Engineer: What is the target?

Analyst: An NKG2-A/NKG2-B type II integral membrane protein-like sequence from Echinops telfairi, possibly just one domain of the protein. The site combines helical residues, exposed strands and neighbouring loops. Every structure and outcome here is a computed prediction, untested by experiment.

Engineer: The target sequence is: MEDWVSYSNHCYYISTEKKNWPESQMACASKKSNLLVIENDEEMNFINSISSLSWIGLNRKSTSHDWFWINGSVFQTNKRLLKKTNHNCGMLYSNALHPDDCENSKTYICKCKL

The starting binder, an antibody Fv, is: VH: QVQLVQSGAEVKKPGSSVKVSCKASGGTFSDPDYSWVRQAPGQGLEWMGWILPILGSDNYAQKFQGRVIITADESSNTAYMELNSLKSEDTAVYYCAKSISERVGSGGSPIRLATGIWGQGTMVTVSS VL: DIVLTQTPLSLPVSLGDQASISCRSSQSVQSFFGNTYLHWYLQKPGQSPKLLIYKASNRFSGVPDRFSGSGSGTDFTLKISRVEAEDLGVYFCSQEVPFEGITFGAGTKLELK

Predicted complex (target, then binder):
């Protein structure tokens, strides 16, 4: 795939353009892919080595709801974030997942199967 | 290497506010974070909150939510912590601190390792 | 909040002794990607804390090899193989698990008998 990176039976697109979270989800869909759903620690480390501050496929409906990956899996951490209203979309930065305002523009990461 | 130099000691009255500065030199100012940690005389360390300047994200420990404001000013390479509605219990040494990190590859973000760069501390005394 | 419980709170030693300090967390200090976010600091009187061990077992630059850290899950240990005068002070464990804020143990004072 042109402009995509292959790793462990998947291809990844790291955008150079910035979009808010909903636009990033649509952009990945237009590339026949999805925003990144991170499935294990090896994948996280790989992606962090080639990306910077980026949207991933993690969100919640509101501050009072659980976090979900866009494939429907619950993000199980047993840890609570410091609470902020309107920070309902997830991003990757510095080897960690962070909430942010879904309307902020960032680069984004798409994932598809080979 | 990054160094952090804090503003001088302050004596304050109850009900007032204090703003402590933390000037960074060496390395990249905005990456990855600044924390503020205080230590009352003879007591342990208490994290107050942090700012991640590149993310524009600030977070506070529950105990300080609503009383503390942490900011960063890239133009002066200075982070700030402002604590409002001071009480005598707020008498403490206030430290700014920054993470050590490493960068892997040319295109990735730095990997944060641990809080490891500390300012010299600023004594704030709250007394009537 | 993740609570860190250090034992002992005071550790009297003679120079040359081995010292061992425990830190137990109320919940796991491992992240989604397997990193352990448990760190150790030494604070000498009148000084800022100084990082000794990060991610449970990694010595920070310039830290002598007589310091070692170990543990996993919720139980962690800092050991000093032969205590020297410069090692006296208060030791803190700390956790920096993403999304949990930062917390510290109450400290262990390493002091001469």
């Amino acid at each position: 795939m042109e402009d995509w990176v292959s790793y462990s039976n998947h291809c990844y697109y790291i955008s150079t353009e910035k979009k808010n979270w909903p636009e990033s989800q649509m952009a990945c869909a237009s590339k026949k892919s999805n925003l990144l759903v991170i499935e294990n620690d090896e994948e996280m480390n790989f992606i962090n080595s080639i990306s910077s501050l980026s949207w991933i496929g993690l969100n919640r409906k509101s501050t009072s709801h659980d976090w979900f990956w866009i494939n429907g899996s619950v993000f199980q951490t047993n840890k609570r974030l410091l609470k902020k209203t309107n920070h309902n979309c997830g991003m990757l930065y510095s080897n960690a997942l962070h909430p942010d305002d879904c309307e902020n523009s960032k680069t984004y990461i798409c994932k598809c199967k080979l | 290497q990054v160094q952090l130099v804090q503003s001088g000691a302050e004596v304050k009255k109850p009900g007032s506010s204090v703003k402590v500065s933390c000037k960074a030199s060496g390395g990249t100012f905005s990456d990855p974070d600044y924390s503020w940690v205080r230590q009352a005389p003879g007591q342990g360390l208490e994290w107050m909150g942090w700012i991640l300047p590149i993310l524009g994200s600030d977070n506070y420990a529950q105990k300080f939510q609503g009383r503390v404001i942490i900011t960063a000013d890239e133009s002066s390479n200075t982070a700030y912590m402002e604590l409002n509605s001071l009480k005598s219990e707020d008498t403490a040494v206030y430290y700014c601190a920054k993470s050590i990190s490493e960068r892997v590859g040319s295109g990735g973000s730095p990997i944060r390792l641990a809080t490891g760069i500390w300012g010299q501390g600023t004594m704030v005394t709250v007394s009537s | 909040d993740i609570v860190l419980t250090q034992t002992p709170l005071s550790l009297p030693v003679s120079l040359g002794d081995q010292a061992s300090i425990s830190c137990r967390s109320s919940q796991s200090v491992q992240s989604f990607f397997g990193n352990t976010y448990l760190h150790w600091y030494l604070q000498k009187p009148g000084q800022s804390p100084k990082l000794l061990i990060y991610k449970a077992s990694n010595r920070f630059s310039g830290v002598p090899d007589r310091f070692s850290g170990s543990g996993s899950g919720t139980d962690f240990t800092l050991k000093i193989s032969r205590v020297e005068a410069e090692d006296l002070g208060v030791y803190f464990c700390s956790q920096e698990v993403p999304f949990e804020g930062i917390t510290f143990g109450a400290g262990t004072k390493l002091e001469l008998k």

How do they meet?

Analyst: Numbering is sequential along each chain. Binder residues are marked heavy or light, and unmarked ones are the target's. Heavy L52 and heavy L55 lie against Y93 and H98, and heavy S109 makes a backbone hydrogen bond with S51. Light F33 rests on D41 and M44, while light F99 touches F75, L97, H98 and P99.

Engineer: The first step is heavy L52V + light F99G. How does it compare with the start?

Analyst: It is predicted to bind worse. Valine shortens the CDR-H2 side chain that meets Y93 and H98, and glycine removes the CDR-L3 ring lying against F75, L97, H98 and P99. Lost hydrophobic packing is a plausible cause, but the variant has no reliable pose, and neither substitution can be singled out.

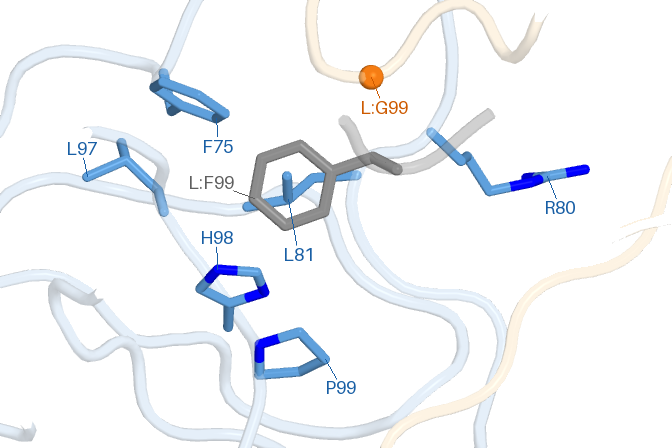
Light F99G near target F75, L97, H98 and P99, with the old side chain gray, the new one orange and target residues blue. Each close-up shows one of several predicted models, with close polar atoms joined by dashes; the text counts only contacts that most of the models share.

Engineer: Is light E100D an upgrade or a downgrade?

Analyst: A predicted upgrade, and it becomes the best design so far. In CDR-L3, the glutamate only grazes N78, K79 and R80, whereas the aspartate settles against K79. The charge is unchanged, so the shorter side chain probably fits this basic loop better. Heavy I54 also gains contact with L53, though light F99 leaves L97 and P99.

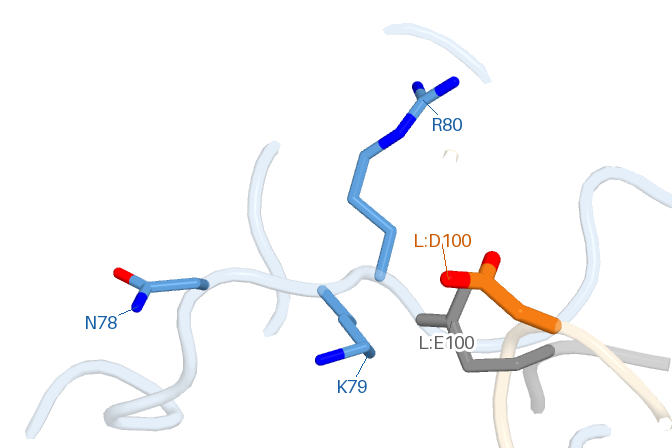
Light E100D beside target N78, K79 and R80.

Engineer: Light N35Y + light D100E: keep or toss?

Analyst: Toss; predicted binding worsens greatly. Light N35, in CDR-L1, sits at the edge of D41, where tyrosine may be too bulky, and the other substitution restores the longer acid beside K79. With no dependable pose, those explanations stay tentative.

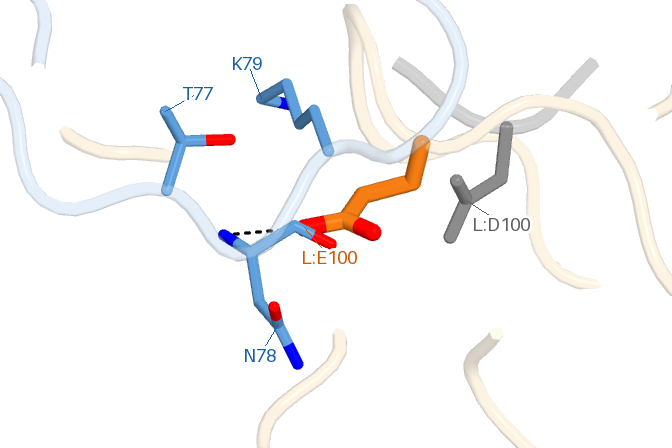
Light D100E near target T77, N78 and K79.

Engineer: Does heavy G108L + light N35D bind more tightly or more loosely?

Analyst: More loosely, by prediction. Leucine in CDR-H3 touches I50 and S51, but the glycine's backbone hydrogen bond with S49 goes, as does one between heavy S109 and N48. The new aspartate also puts a negative charge beside D41. Either the disturbed backbone pairing or the repulsion could be responsible.

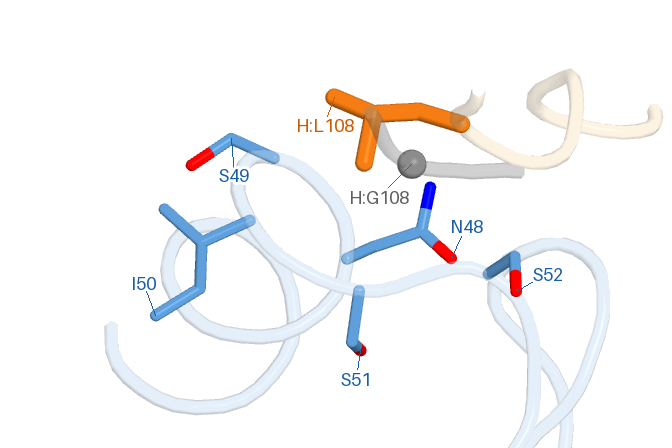
Heavy G108L beside target S49, I50 and S51.

Engineer: How does heavy N59S + light V97I compare with the best design so far?

Analyst: It is expected to bind worse. Heavy N59 has no stable contact, and serine merely brushes L81. Light V97 rests on K79, but isoleucine does not, and light D100 loses K79 too. Loosening around that lysine may outweigh the contacts gained with W67, A96 and H98.

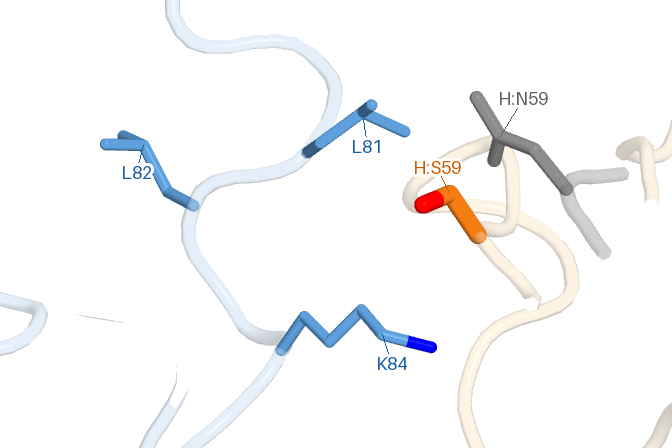
Heavy N59S near target L81, L82 and K84.

Engineer: Is heavy G108Y + light N35Q a step up or down?

Analyst: A large step down in the predictions. Tyrosine replaces the glycine bonded to the S49 backbone, and glutamine lengthens the side chain beside D41. No trustworthy pose emerges. As with leucine, a side chain at heavy position 108 may hinder close backbone approach, but neither replacement is tested alone.

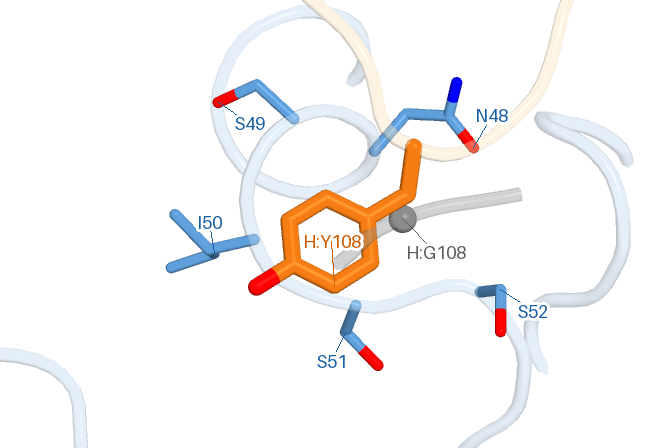
Heavy G108Y near target N48, S49 and S51.

Engineer: Keep or toss light F32Y + light F99I?

Analyst: Predicted binding is about the same, so the best design so far stays. Tyrosine keeps the phenylalanine's contact with F75 but loses W69. Isoleucine lies against L81, L97 and H98, where light F99 by now only skims L81. Heavy R112 gains a backbone hydrogen bond to N95, and heavy I54 leaves L53. The gains and losses may simply cancel.

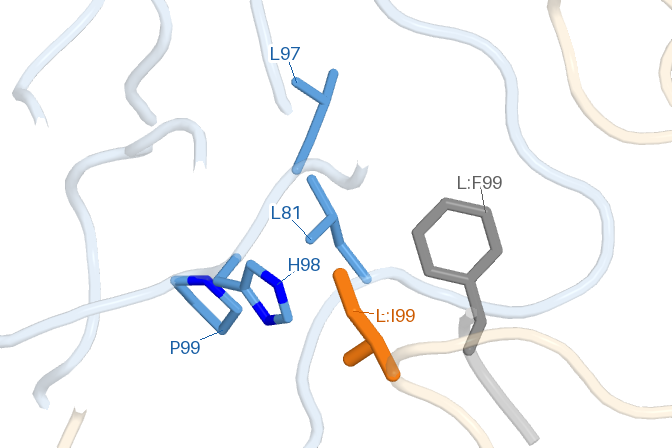
Light F99I near target L81, L97 and H98, with the old binder overlaid on the new pose.

Engineer: Tighter or looser with heavy N59Y + heavy R112Y?

Analyst: Tighter in the model, and both carry forward. At heavy position 59, tyrosine reaches R80, where asparagine has no lasting contact; aromatic rings often pack well against arginine. At heavy position 112, a glancing contact with S94 gives way to a backbone hydrogen bond to N95. Either substitution could supply the gain.

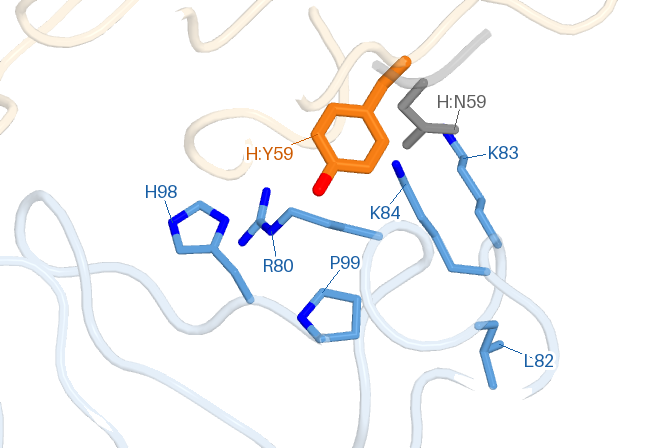
Heavy N59Y near target R80, L82 and K84.

Engineer: How does light G101P compare?

Analyst: It is predicted to bind far worse. The glycine has no steady contact, and the variant has no reliable pose, so contacts do not explain it. Proline restricts the backbone and may distort the loop carrying light D100 next door.

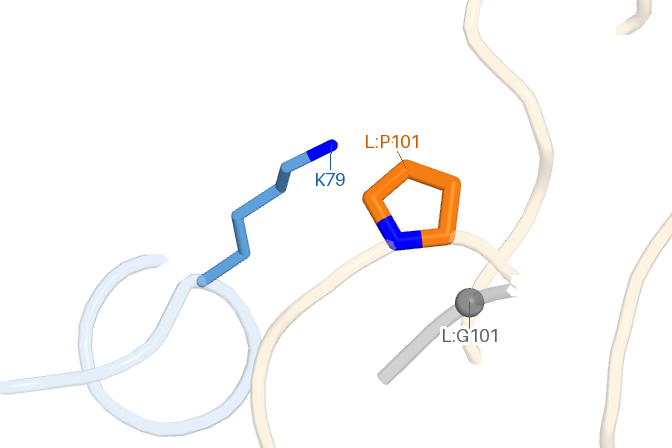
Light G101P near target K79, with the variant overlaid on the earlier design's pose.

Engineer: Is heavy S106Y + heavy S109T an upgrade or a downgrade?

Analyst: A predicted downgrade. Heavy S106 brushes S49 and I50, while its replacement finds no stable partner. Threonine keeps the serine's bonds to N48 and its contact with Y93, and adds side-chain hydrogen bonds to N48 and the S94 backbone. However, the backbone bond with S51 goes, as does a hydrogen bond from light N35 to D41. The larger residues may unsettle this closely fitted loop.

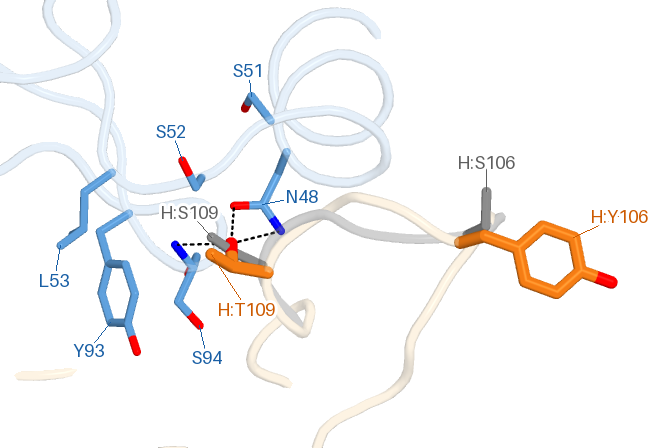
Heavy S109T and heavy S106Y, with target N48, S51, Y93 and S94.

Engineer: Heavy Y59N + light S31E: keep or toss?

Analyst: Keep both; predicted binding improves. The restored asparagine touches R80 as the tyrosine does, so that contact needs no ring. Neither serine nor glutamate at light position 31 holds a contact, but nearby light F33 gains a backbone hydrogen bond with D41 and packing against W69. The glutamate may help position CDR-L1, though its effect is not isolated.

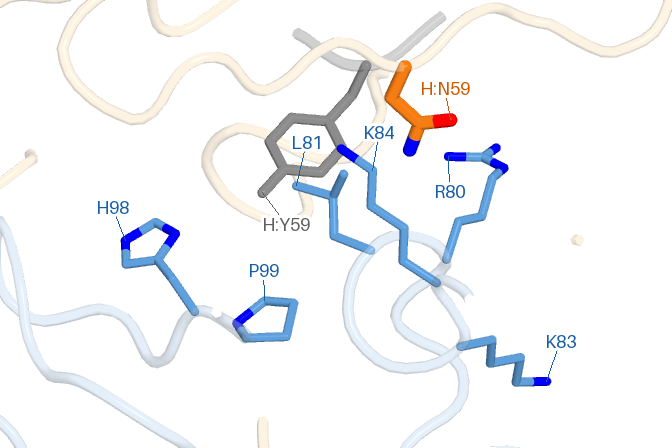
Heavy Y59N near target R80, L81 and K84.

Engineer: Does light F33L bind more tightly or more loosely?

Analyst: Much more loosely, according to the prediction. The phenylalanine nestles among I38, N40, D41, M44, W69 and L97. Leucine keeps only D41 and M44, adds N95 and loses the backbone bond with D41. The pose shifts, taking light F32 off F75 and heavy W47 off R80. The broad ring seems to anchor the binder in a way leucine cannot.

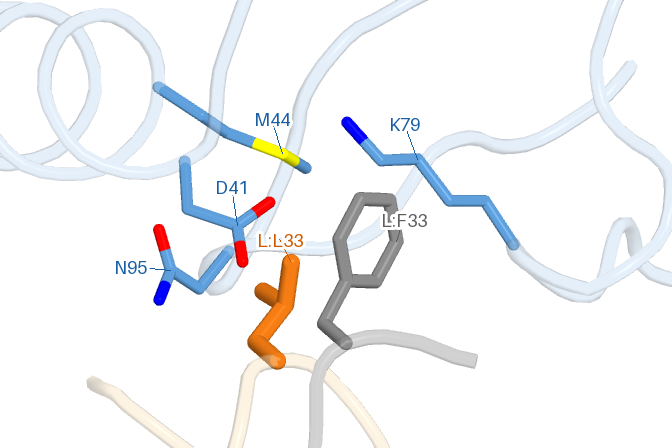
Light F33L near target D41, M44 and N95, with the old binder overlaid on the new pose.

Engineer: How does heavy S109A + light F99M compare with the best design so far?

Analyst: It is expected to bind far worse. Alanine preserves the backbone bonds with N48 and S51, but lacks the hydroxyl through which serine now bonds to N48 and the S94 backbone. Methionine keeps the phenylalanine's contacts with S94 and H98 but loses A96. Heavy I54 and heavy V104 also leave L53 and S49. The missing hydroxyl is a plausible cause, though the methionine may contribute.

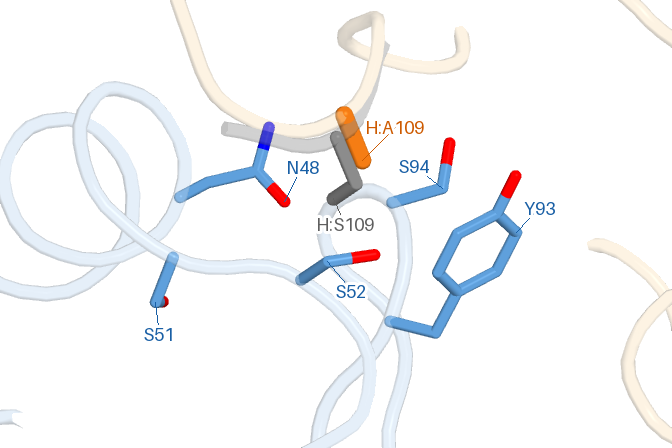
Heavy S109A beside target N48, S51, Y93 and S94.

Engineer: Is light D100E, on its own, an upgrade or a downgrade?

Analyst: A large predicted downgrade. In this design the aspartate rests against K79 and R80, forms a salt bridge with R80, and hydrogen bonds to the backbone of R80 and L81. Glutamate loses all of that and lies against L81 and P99 instead. Light F33 also loses its bond with D41. One extra methylene apparently puts the carboxylate out of register with the loop.

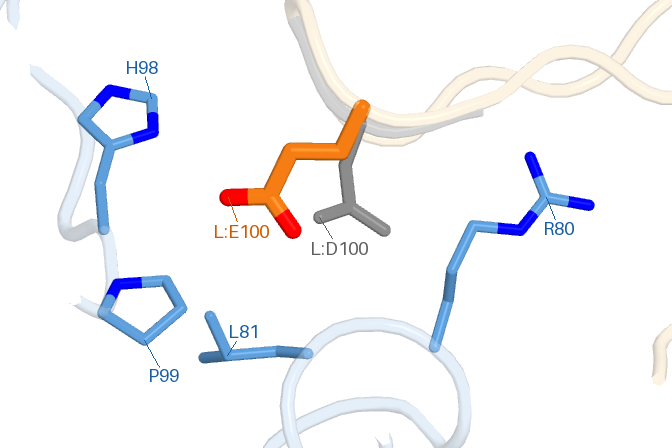
Light D100E near target R80, L81 and P99, with the old binder overlaid on the new pose.

Engineer: Which design is best overall?

Analyst: The one carrying heavy R112Y + light S31E + light E100D. It has a confidently modelled interface and is predicted to bind far better than the start. Its sequence is: VH: QVQLVQSGAEVKKPGSSVKVSCKASGGTFSDPDYSWVRQAPGQGLEWMGWILPILGSDNYAQKFQGRVIITADESSNTAYMELNSLKSEDTAVYYCAKSISERVGSGGSPIYLATGIWGQGTMVTVSS VL: DIVLTQTPLSLPVSLGDQASISCRSSQSVQEFFGNTYLHWYLQKPGQSPKLLIYKASNRFSGVPDRFSGSGSGTDFTLKISRVEAEDLGVYFCSQEVPFDGITFGAGTKLELK

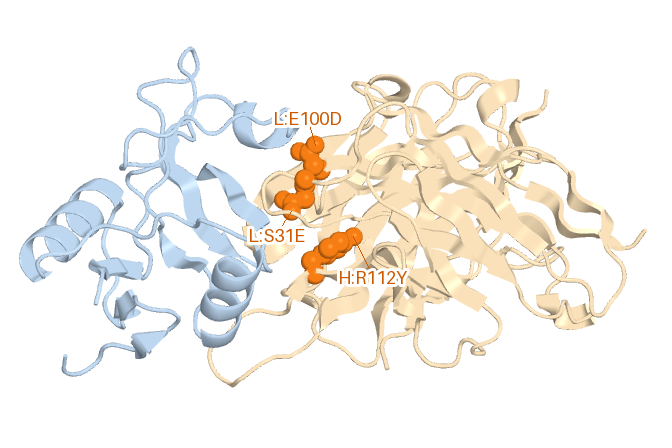
The whole final complex, with the target pale blue, the binder pale orange and side chains that differ from the start as orange spheres.

Engineer: What does this target want from a binder?

Analyst: The predictions most clearly favor a short acid at light D100 for the K79 to L81 stretch, an aromatic ring at light F33 for the patch around M44 and W69, and glycine over proline at light G101. Each is supported by a lone substitution.

Paired substitutions suggest keeping heavy G108 and heavy S109 small, with the serine's hydroxyl intact, for hydrogen bonding around N48, S51 and S94. Hydrophobic side chains at heavy L52, heavy I54 and heavy L55 cover the surface formed by L53, M91, Y93 and H98. Light F99 adds packing, although isoleucine is tolerated there in one pairing. Heavy Y112 and light E31 come with predicted gains, but neither is shown to help alone. The predictions argue against extra bulk at heavy positions 106 and 108, and against a larger or acidic residue at light N35, beside D41.